# An antibody Fv against an MPN domain protein

The target is an MPN domain-containing protein from an unclassified Chloroflexota bacterium, possibly one domain of a larger chain. The site spans a helix with both hydrophobic and charged side chains, along with neighbouring loops and strands. The binder is an antibody Fv. All structures and binding outcomes here are computed, and none comes from an experiment.

Target: MGKLIIPIDIATKVLGYVKEKFPEESCGLLAGFDNKVTIEIPITNQLHSPIKYFMDPMELFKALEKIETLKLDLLGIFHSHPKGPPRPSETDIKEFLYPEVATIICYPESNNWKMKAFLIEHDCYTEMELVIG

Starting Fv: VH: QVQLVQSGAEVRKPGASTKVSCKASGYTFTSYFMHWVRQAPGQGLEWMGIIVPGDDKATYAQKLQGRVTMTRDTSTSTVYMELSSLRSEDTAVYYCARLPLVGQVGAPDNYYWGQGTLVTVSS VL: QSVLTQPSSVSGTPGQRVTISCSGSSSNRGRSGVNWYQQLPGTAPKLLIYGDKRGPSGVPDRFSGSKSGTSASLAISGLQSEDEADYYCAALYLRSLRYVFGGGTKLTVL

Predicted starting complex, target first:
């Protein structure tokens, strides 16, 4: 997968959500077709922590059912790094189980929130092209 | 220390039902999914379904849809698998297993299996 | 279409390196990395490898995993007689919430 496309309205909703949850890490799923995201599904971080996340299992199950009902693919898993850095942490790399699914890191920069996309494969990651538009 | 302790072996007649229990300890029961997996003698592992203990929701393998029900009791941290209309081919060892899902910590200590429960279906 | 295909059997002699393949569908999207289990007769499966390559604590380094495209492999170097067992690959498919096992591979140590 060479790039991920996120419509601007979806990107705005995700960044608004992670900003609202500051200073906690927040998380959720991105689903769609081919390489284009069509829906964002925020999921409560059960830990309510500024430095790690754990998706609420009931919300996660319902989100996966919704993705299946809509006949979409899971394209990305997003979470925020309220204090940066704008890259996967060692924990993110070691604990990621879905190498073909993009990791979206949302982070603050100046007075704005931004996102970057990565593919995590085993002990490393590579940045993906992320197209917002 | 996470433990999954299953109920004892059973012998059932064709057409009856069986209900196997799996008692969890050493972790927050409602935070993790539970799978059931069976293995007929001399055969491979067959996934049966997954339950969300916090919401008592389950998804079953298509082959077993309509015959299997998974439930839980949060007060005893126990998951149950009930299989009805038993046939001789349902003779198997039945396992519960806690296996990680997306958005869960994937460390090796997130993979736990019960000891297995032999259910024999004989005429 | 959640199918994981393994050879039914492989064999080797002590000290040899053997590999067991696990072939998936044409797309990994929404599939977890492949896990590998060892199963000795009369016991529950034991995790050897998770997330394609990662070994849990207490599993010898001679067990290793690799991935190429939609396929994964388990390698056992320095083969020992106690490695004679059944081996299963497995993965979670998120789209249908199914945990899929391969058909299993019987390893015989000659």
């Amino acid at each position: 997968m060479g790039k991920l496309i996120i419509p601007i309205d979806i990107a705005t909703k995700v960044l608004g959500y992670v900003k609202e949850k500051f200073p906690e890490e927040s998380c959720g799923l991105l689903a769609g077709f081919d390489n284009k995201v069509t829906i964002e599904i925020p999921i409560t971080n059960q830990l309510h922590s500024p430095i790690k996340y754990f998706m609420d299992p009931m919300e996660l199950f319902k989100a996966l059912e919704k993705i299946e009902t809509l006949k979409l693919d899971l394209l990305g898993i997003f979470h925020s790094h309220p204090k940066g850095p704008p890259r996967p942490s060692e924990t993110d790399i070691k604990e990621f189980l879905y190498p073909e699914v993009a990791t979206i890191i949302c982070y603050p920069e100046s007075n704005n929130w931004k996102m970057k996309a990565f593919l995590i494969e085993h002990d490393c990651y590579t940045e993906m092209e992320l197209v917002i538009g | 220390q996470v433990q999954l302790v299953q109920s004892g072996a059973e012998v059932r007649k064709p057409g009856a039902s069986t209900k196997v229990s799996c008692k969890a300890s050493g972790y927050t029961f409602t935070s993790y999914f539970m799978h059931w997996v069976r293995q007929a003698p001399g055969q491979g592992l067959e996934w049966m379904g997954i339950i969300v203990p916090g919401d008592d929701k389950a998804t079953y393998a298509q082959k077993l849809q309509g015959r299997v029900t998974m439930t839980r009791d949060t007060s005893t941290s126990t998951v149950y698998m009930e299989l009805s209309s038993l046939r001789s081919e349902d003779t198997a060892v039945y396992y519960c297993a806690r296996l990680p899902l997306v958005g869960q910590v994937g460390a090796p200590d997130n993979y736990y299996w019960g000891q297995g429960t032999l259910v024999t279906v004989s005429s | 279409q959640s199918v994981l295909t393994q050879p039914s059997s492989v064999s080797g002699t002590p000290g040899q390196r053997v590999t067991i393949s696990c072939s998936g569908s044409s797309s990994n999207r929404g599939r977890s990395g492949v896990n590998w289990y060892q199963q000795l007769p009369g016991t529950a499966p034991k995790l050897l490898i998770y997330g394609d390559k990662r070994g849990p604590s207490g599993v010898p380094d001679r067990f290793s995993g690799s991935k190429s495209g939609t396929s994964a492999s388990l390698a056992i170097s320095g083969l020992q007689s106690e490695d004679e067992a059944d081996y299963y690959c497995a993965a979670l498919y998120l789209r249908s919430l199914r945990y899929v096992f391969g058909g299993g591979t019987k390893l015989t140590v000659l």

Numbering runs sequentially along each chain rather than by an antibody scheme. Binder residues are marked heavy or light, and unmarked residues are the target's. Each step modifies the incumbent, the best design so far.

## The helix and its flanks

Heavy D55→R + heavy L101→P against the starting design: the predicted advantage lies with the start. In CDR-H2, the aspartate touches only M58, while arginine also reaches F61 and K62, bringing positive charge near a lysine. In CDR-H3, proline gives up leucine's packing on L60 and makes a backbone hydrogen bond to Y98. Either change could be responsible.

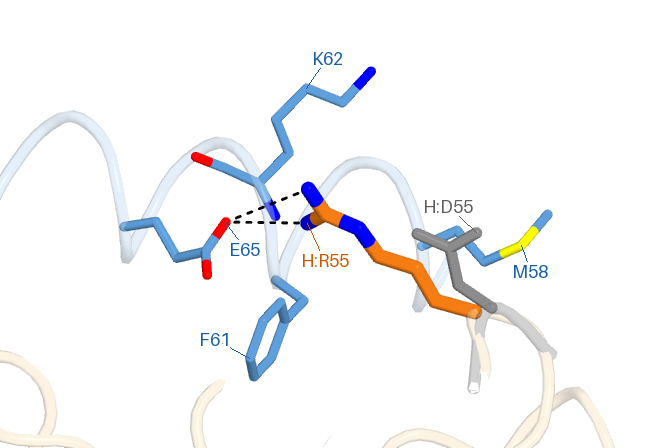
Heavy D55→R beside M58, F61, K62 and E65, with the old side chain gray, the new one orange and target residues blue. In every panel, a dashed line is a polar contact in that particular model; the description keeps to bonds found in a majority of the models.

The heavy L101→F substitution leaves predicted affinity about where it was. The ring keeps leucine's contact with L60 and adds L64. This hydrophobic patch seems to accept a larger group without rewarding it, and leucine stays.

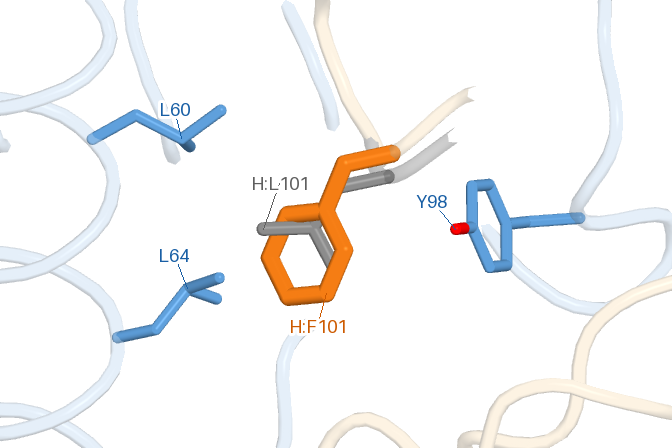
Heavy L101→F with target L60, L64 and Y98.

When light D52→E + light R95→N is introduced, modelled binding is essentially unchanged. The longer acid in CDR-L2 loses touch with H122. In CDR-L3, asparagine trades arginine's salt bridges to E68 and D73, and its contacts with K71, for hydrogen bonds to D73 and the L74 backbone. The new bonds may offset the losses, but the pair is not kept.

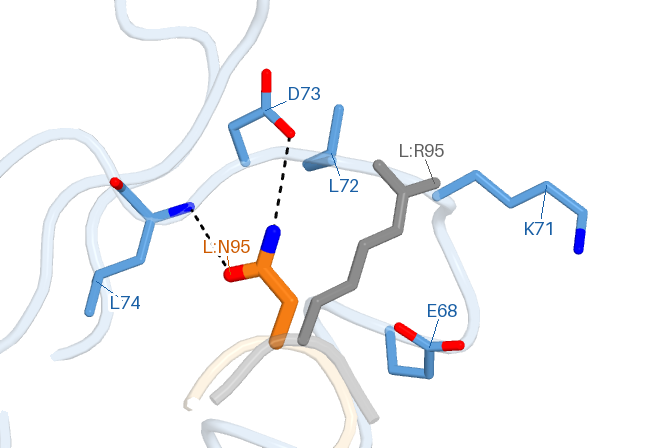
Light R95→N with target E68, K71, L72, D73 and L74.

Heavy K57→R + heavy G106→E appears beneficial to predicted binding, and both enter the incumbent. The CDR-H2 lysine rests on F61. Arginine keeps that contact, extends along K62 despite their like charges, and forms a salt bridge with E65. The CDR-H3 glycine only grazes E95 and L97, and glutamate finds no steady partner. The salt bridge is a plausible explanation, though neither substitution is tested alone.

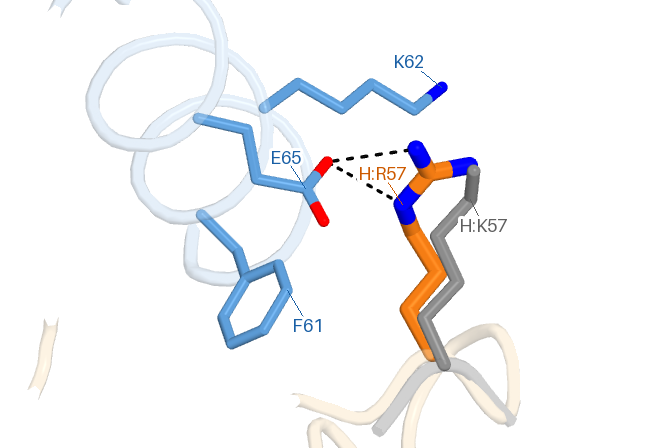
Heavy K57→R with target F61, K62 and E65.

## Around F54 and P57

Relative to the incumbent, heavy S31→F + heavy Y32→K seems to strongly disfavor complex formation in the model. Both sit in CDR-H1. Phenylalanine lies against Q46 but cannot make serine's hydrogen bond to it, and lysine all but loses tyrosine's packing on F54. A polar pairing and an aromatic one disappear together.

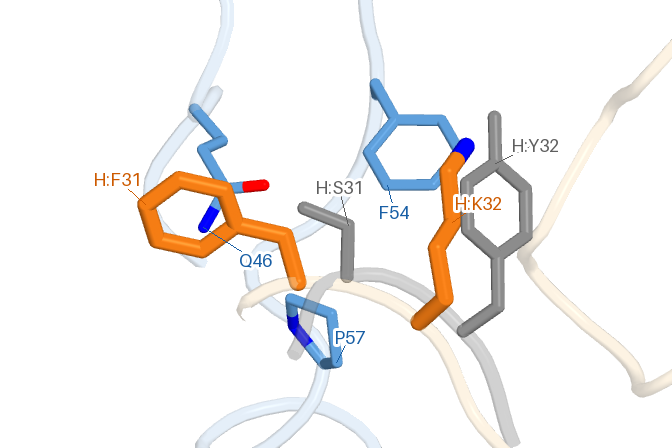
Heavy S31→F + heavy Y32→K with target Q46, F54 and P57.

Heavy V52→F yields a binder predicted to grip the target much less firmly. This CDR-H2 valine fits against P57, M58 and F61. The ring keeps the first two but loses F61, while heavy F33 comes away from L60. The space probably suits a compact side chain.

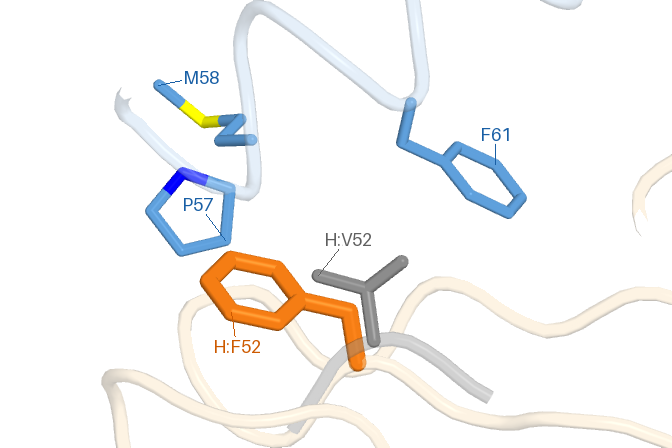
Heavy V52→F with target P57, M58 and F61.

Heavy S31→I against the incumbent: the incumbent has the computed advantage. Isoleucine touches Q46, F54 and P57, but lacks serine's hydrogen bond to Q46. As with phenylalanine, added hydrophobic surface appears a poor exchange for the small hydroxyl.

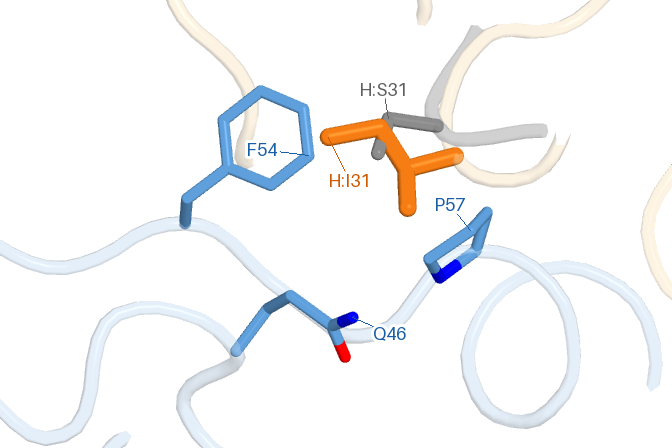
Heavy S31→I with target Q46, F54 and P57.

## The loop bearing L97 and Y98, and its surroundings

The heavy Y111→Q substitution compromises predicted affinity. This CDR-H3 tyrosine only brushes L97, and glutamine makes no lasting contact, so direct interactions explain little. Heavy V105 also leaves E95 and light Y50 leaves L97, suggesting that the ring may support nearby binder loops.

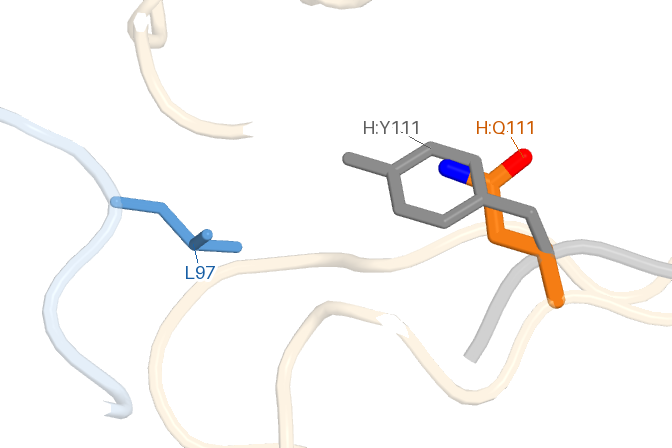
Heavy Y111→Q with target L97.

When heavy G54→D + light S32→L is introduced, modelled binding is greatly weakened. The CDR-H2 glycine has no steady contact, whereas aspartate touches M58 and sits close to the like-charged D56. In CDR-L1, leucine adds L97 to serine's contact with Y98. Charge repulsion and crowding are both possible causes.

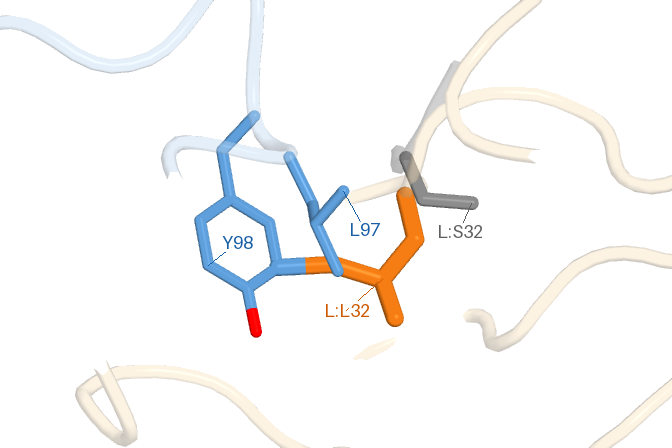
Light S32→L with target L97 and Y98.

Light S32→W appears detrimental to predicted binding. Tryptophan retains serine's contact with Y98 and reaches L74, but light L94 loses its own hold on Y98, and the salt bridge from light K67 to E121 goes. Bulk here may displace useful neighbours.

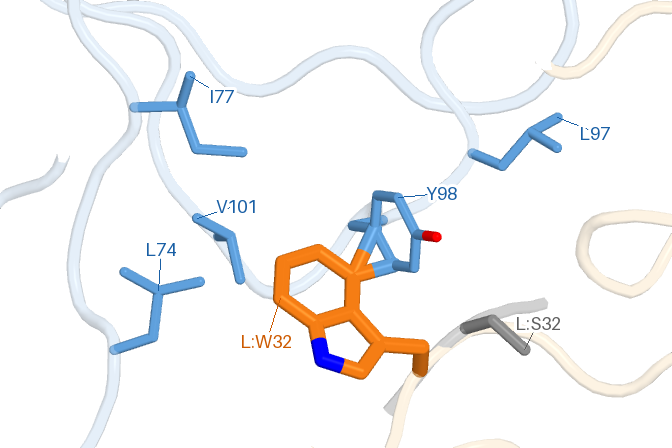
Light S32→W with target L74, I77, L97, Y98 and V101.

## CDR-H1 and CDR-H2

Relative to the incumbent, heavy S31→I + heavy I50→E is predicted to disfavor the complex heavily. The new isoleucine touches F54 and again forfeits the bond to Q46. In CDR-H2, glutamate largely abandons the old isoleucine's packing on F61. The drop exceeds that for heavy S31→I alone, which suggests that a charge beside this aromatic ring adds a cost.

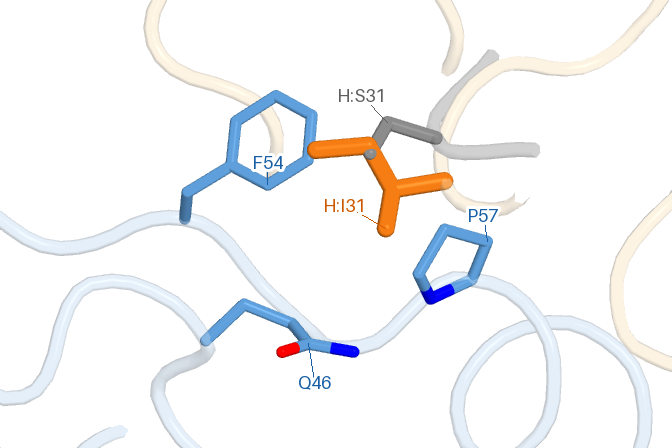
Heavy S31→I with target Q46, F54 and P57.

## The CDR-H3 tip and CDR-L3

Heavy V52→I + heavy G103→F yields a binder expected to hold the target far less firmly. Isoleucine keeps F61 but loses valine's contacts with P57 and M58. At the CDR-H3 tip, glycine's backbone hydrogen bond to M55 gives way to a ring packed among M55, I77 and F96, while heavy V102 loses I77 and its backbone bond to Y98. Both changes add bulk, and their effects cannot be separated.

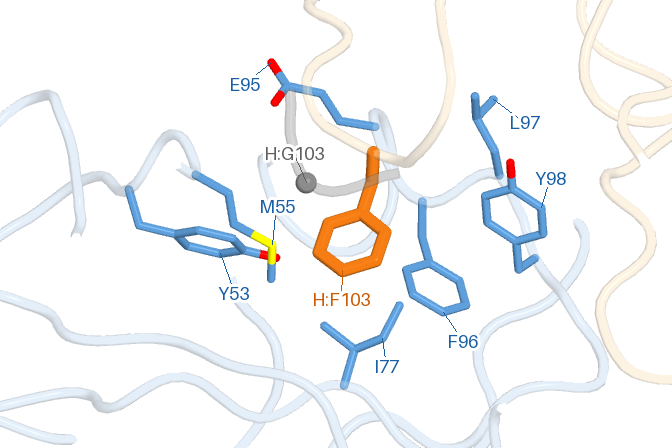
Heavy G103→F with target Y53, M55, I77, F96 and Y98.

Heavy G103→D against the incumbent: a large predicted advantage to the incumbent. Aspartate hydrogen-bonds to Y53 and touches F96, replacing glycine's backbone bond to M55. Heavy L101 loses L60, and heavy V102 loses its bond to Y98. Since an acid fares badly alone and a ring does so in a pair, the loop may need glycine's small size or backbone freedom.

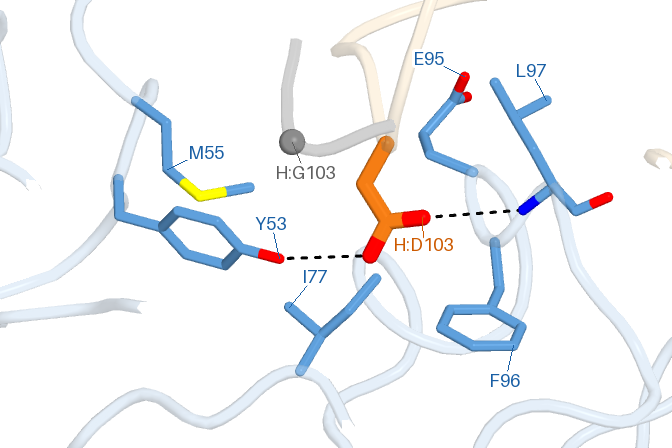
Heavy G103→D with target Y53, M55, I77 and F96.

The light L97→K substitution boosts predicted affinity and joins the incumbent. Like the CDR-L3 leucine it replaces, lysine packs on F61 and L64, and its amine adds a salt bridge to E68. A hydrocarbon stem with a charged tip seems to match this part of the helix. Heavy G103 loses its bond to M55 here too, so that bond alone is unlikely to explain the preference for glycine.

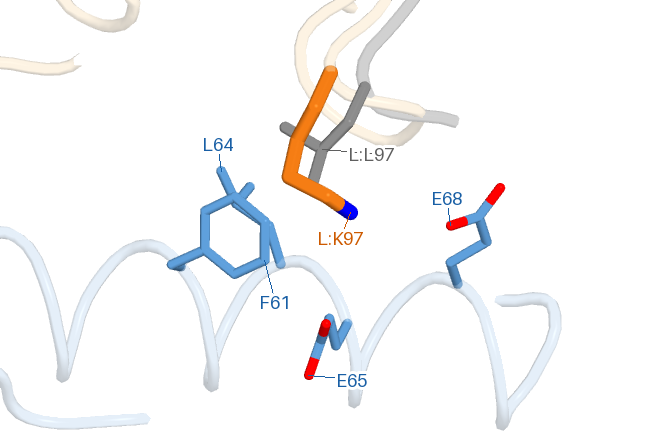
Light L97→K with target F61, L64, E65 and E68.

When heavy G103→I + heavy Y111→H is introduced, computed binding is much weaker. Neither original residue has a steady target contact in this incumbent. Isoleucine gains L60, I77 and Y98, and histidine gains nothing. Elsewhere, heavy F33 loses L60 and heavy V52 loses P57. Filling the space at the tip may unseat other loops, although the tyrosine replacement could contribute.

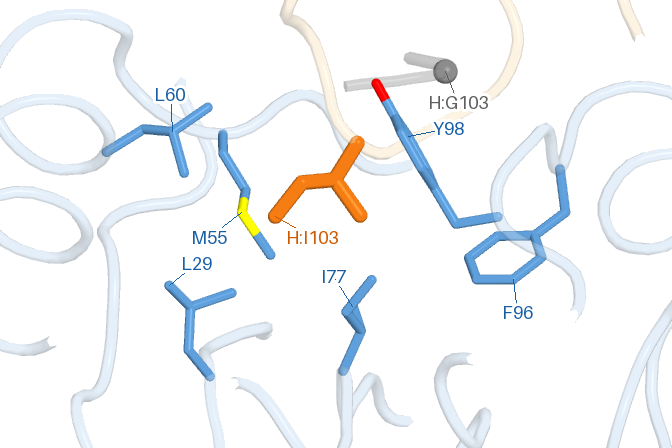
Heavy G103→I, with the old binder laid onto the new pose, beside target M55, L60, I77, F96 and Y98.

Light S96→D + light K97→R appears beneficial to modelled binding, and both are carried forward. Arginine keeps lysine's packing on F61 and L64 and its bridge to E68, adding contact with E65 and a hydrogen bond to the L64 backbone. Aspartate puts a like charge near E68, which serine hardly reaches. Light N28 also gains hydrogen bonds to D73 and the L74 backbone. Arginine's broader polar head offers a plausible reason, but the gain belongs to the pair.

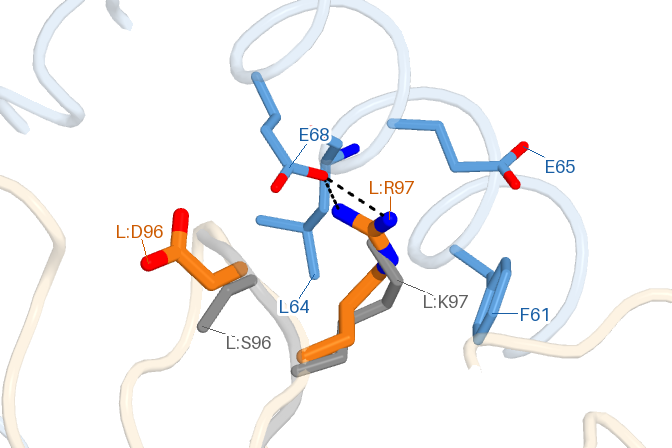
Light S96→D + light K97→R with target F61, L64, E65 and E68.

## CDR-H1 against the helix

Relative to the incumbent, heavy F33→P seems to sharply disfavor the predicted complex. Phenylalanine packs on P57 and F61, whereas proline scarcely reaches P57. The binder shifts on the target, with heavy V52 leaving P57 and heavy R57 leaving F61. The ring probably helps seat the heavy chain, and proline may also distort the loop.

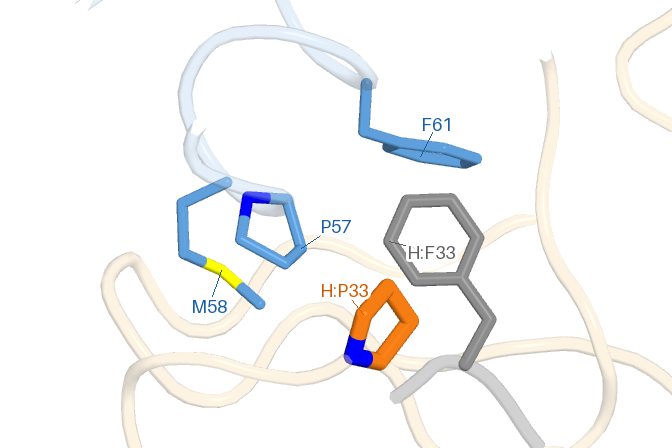
Heavy F33→P with target P57, M58 and F61.

## What the target favors

The best design carries heavy K57→R + heavy G106→E + light S96→D + light L97→R. It is predicted to bind far better than the start, with a confidently modelled interface.

Final Fv: VH: QVQLVQSGAEVRKPGASTKVSCKASGYTFTSYFMHWVRQAPGQGLEWMGIIVPGDDRATYAQKLQGRVTMTRDTSTSTVYMELSSLRSEDTAVYYCARLPLVGQVEAPDNYYWGQGTLVTVSS VL: QSVLTQPSSVSGTPGQRVTISCSGSSSNRGRSGVNWYQQLPGTAPKLLIYGDKRGPSGVPDRFSGSKSGTSASLAISGLQSEDEADYYCAALYLRDRRYVFGGGTKLTVL

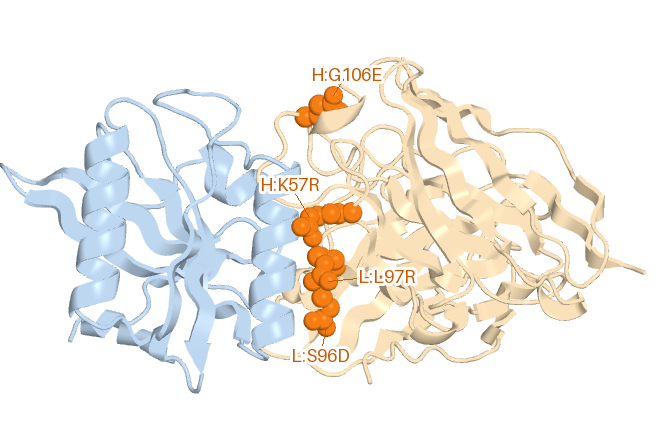
The final complex, with the target pale blue, the binder pale orange and side chains that differ from the start as orange spheres.

The predictions favor a close hydrophobic fit on the helix from P57 to L64: an aromatic ring at heavy 33, compact valine at heavy 52, and leucine or phenylalanine at heavy 101. Beside that patch they favor long, positive side chains that lie across F61 and reach an acid, with heavy R57 meeting E65 and light R97 meeting E68.

Around this core, the modelled interface keeps heavy S31 bonded to Q46, heavy Y32 on F54, and heavy V102 and light L94 against Y98. Small residues are preferred at heavy 31, heavy 103 and light 32, and tyrosine at heavy 111 despite its scant contact. The predictions argue against bulk at the small positions and, less certainly because these changes come in pairs, against acids at heavy 50 and heavy 54. Extra contacts tend not to pay when they displace existing ones.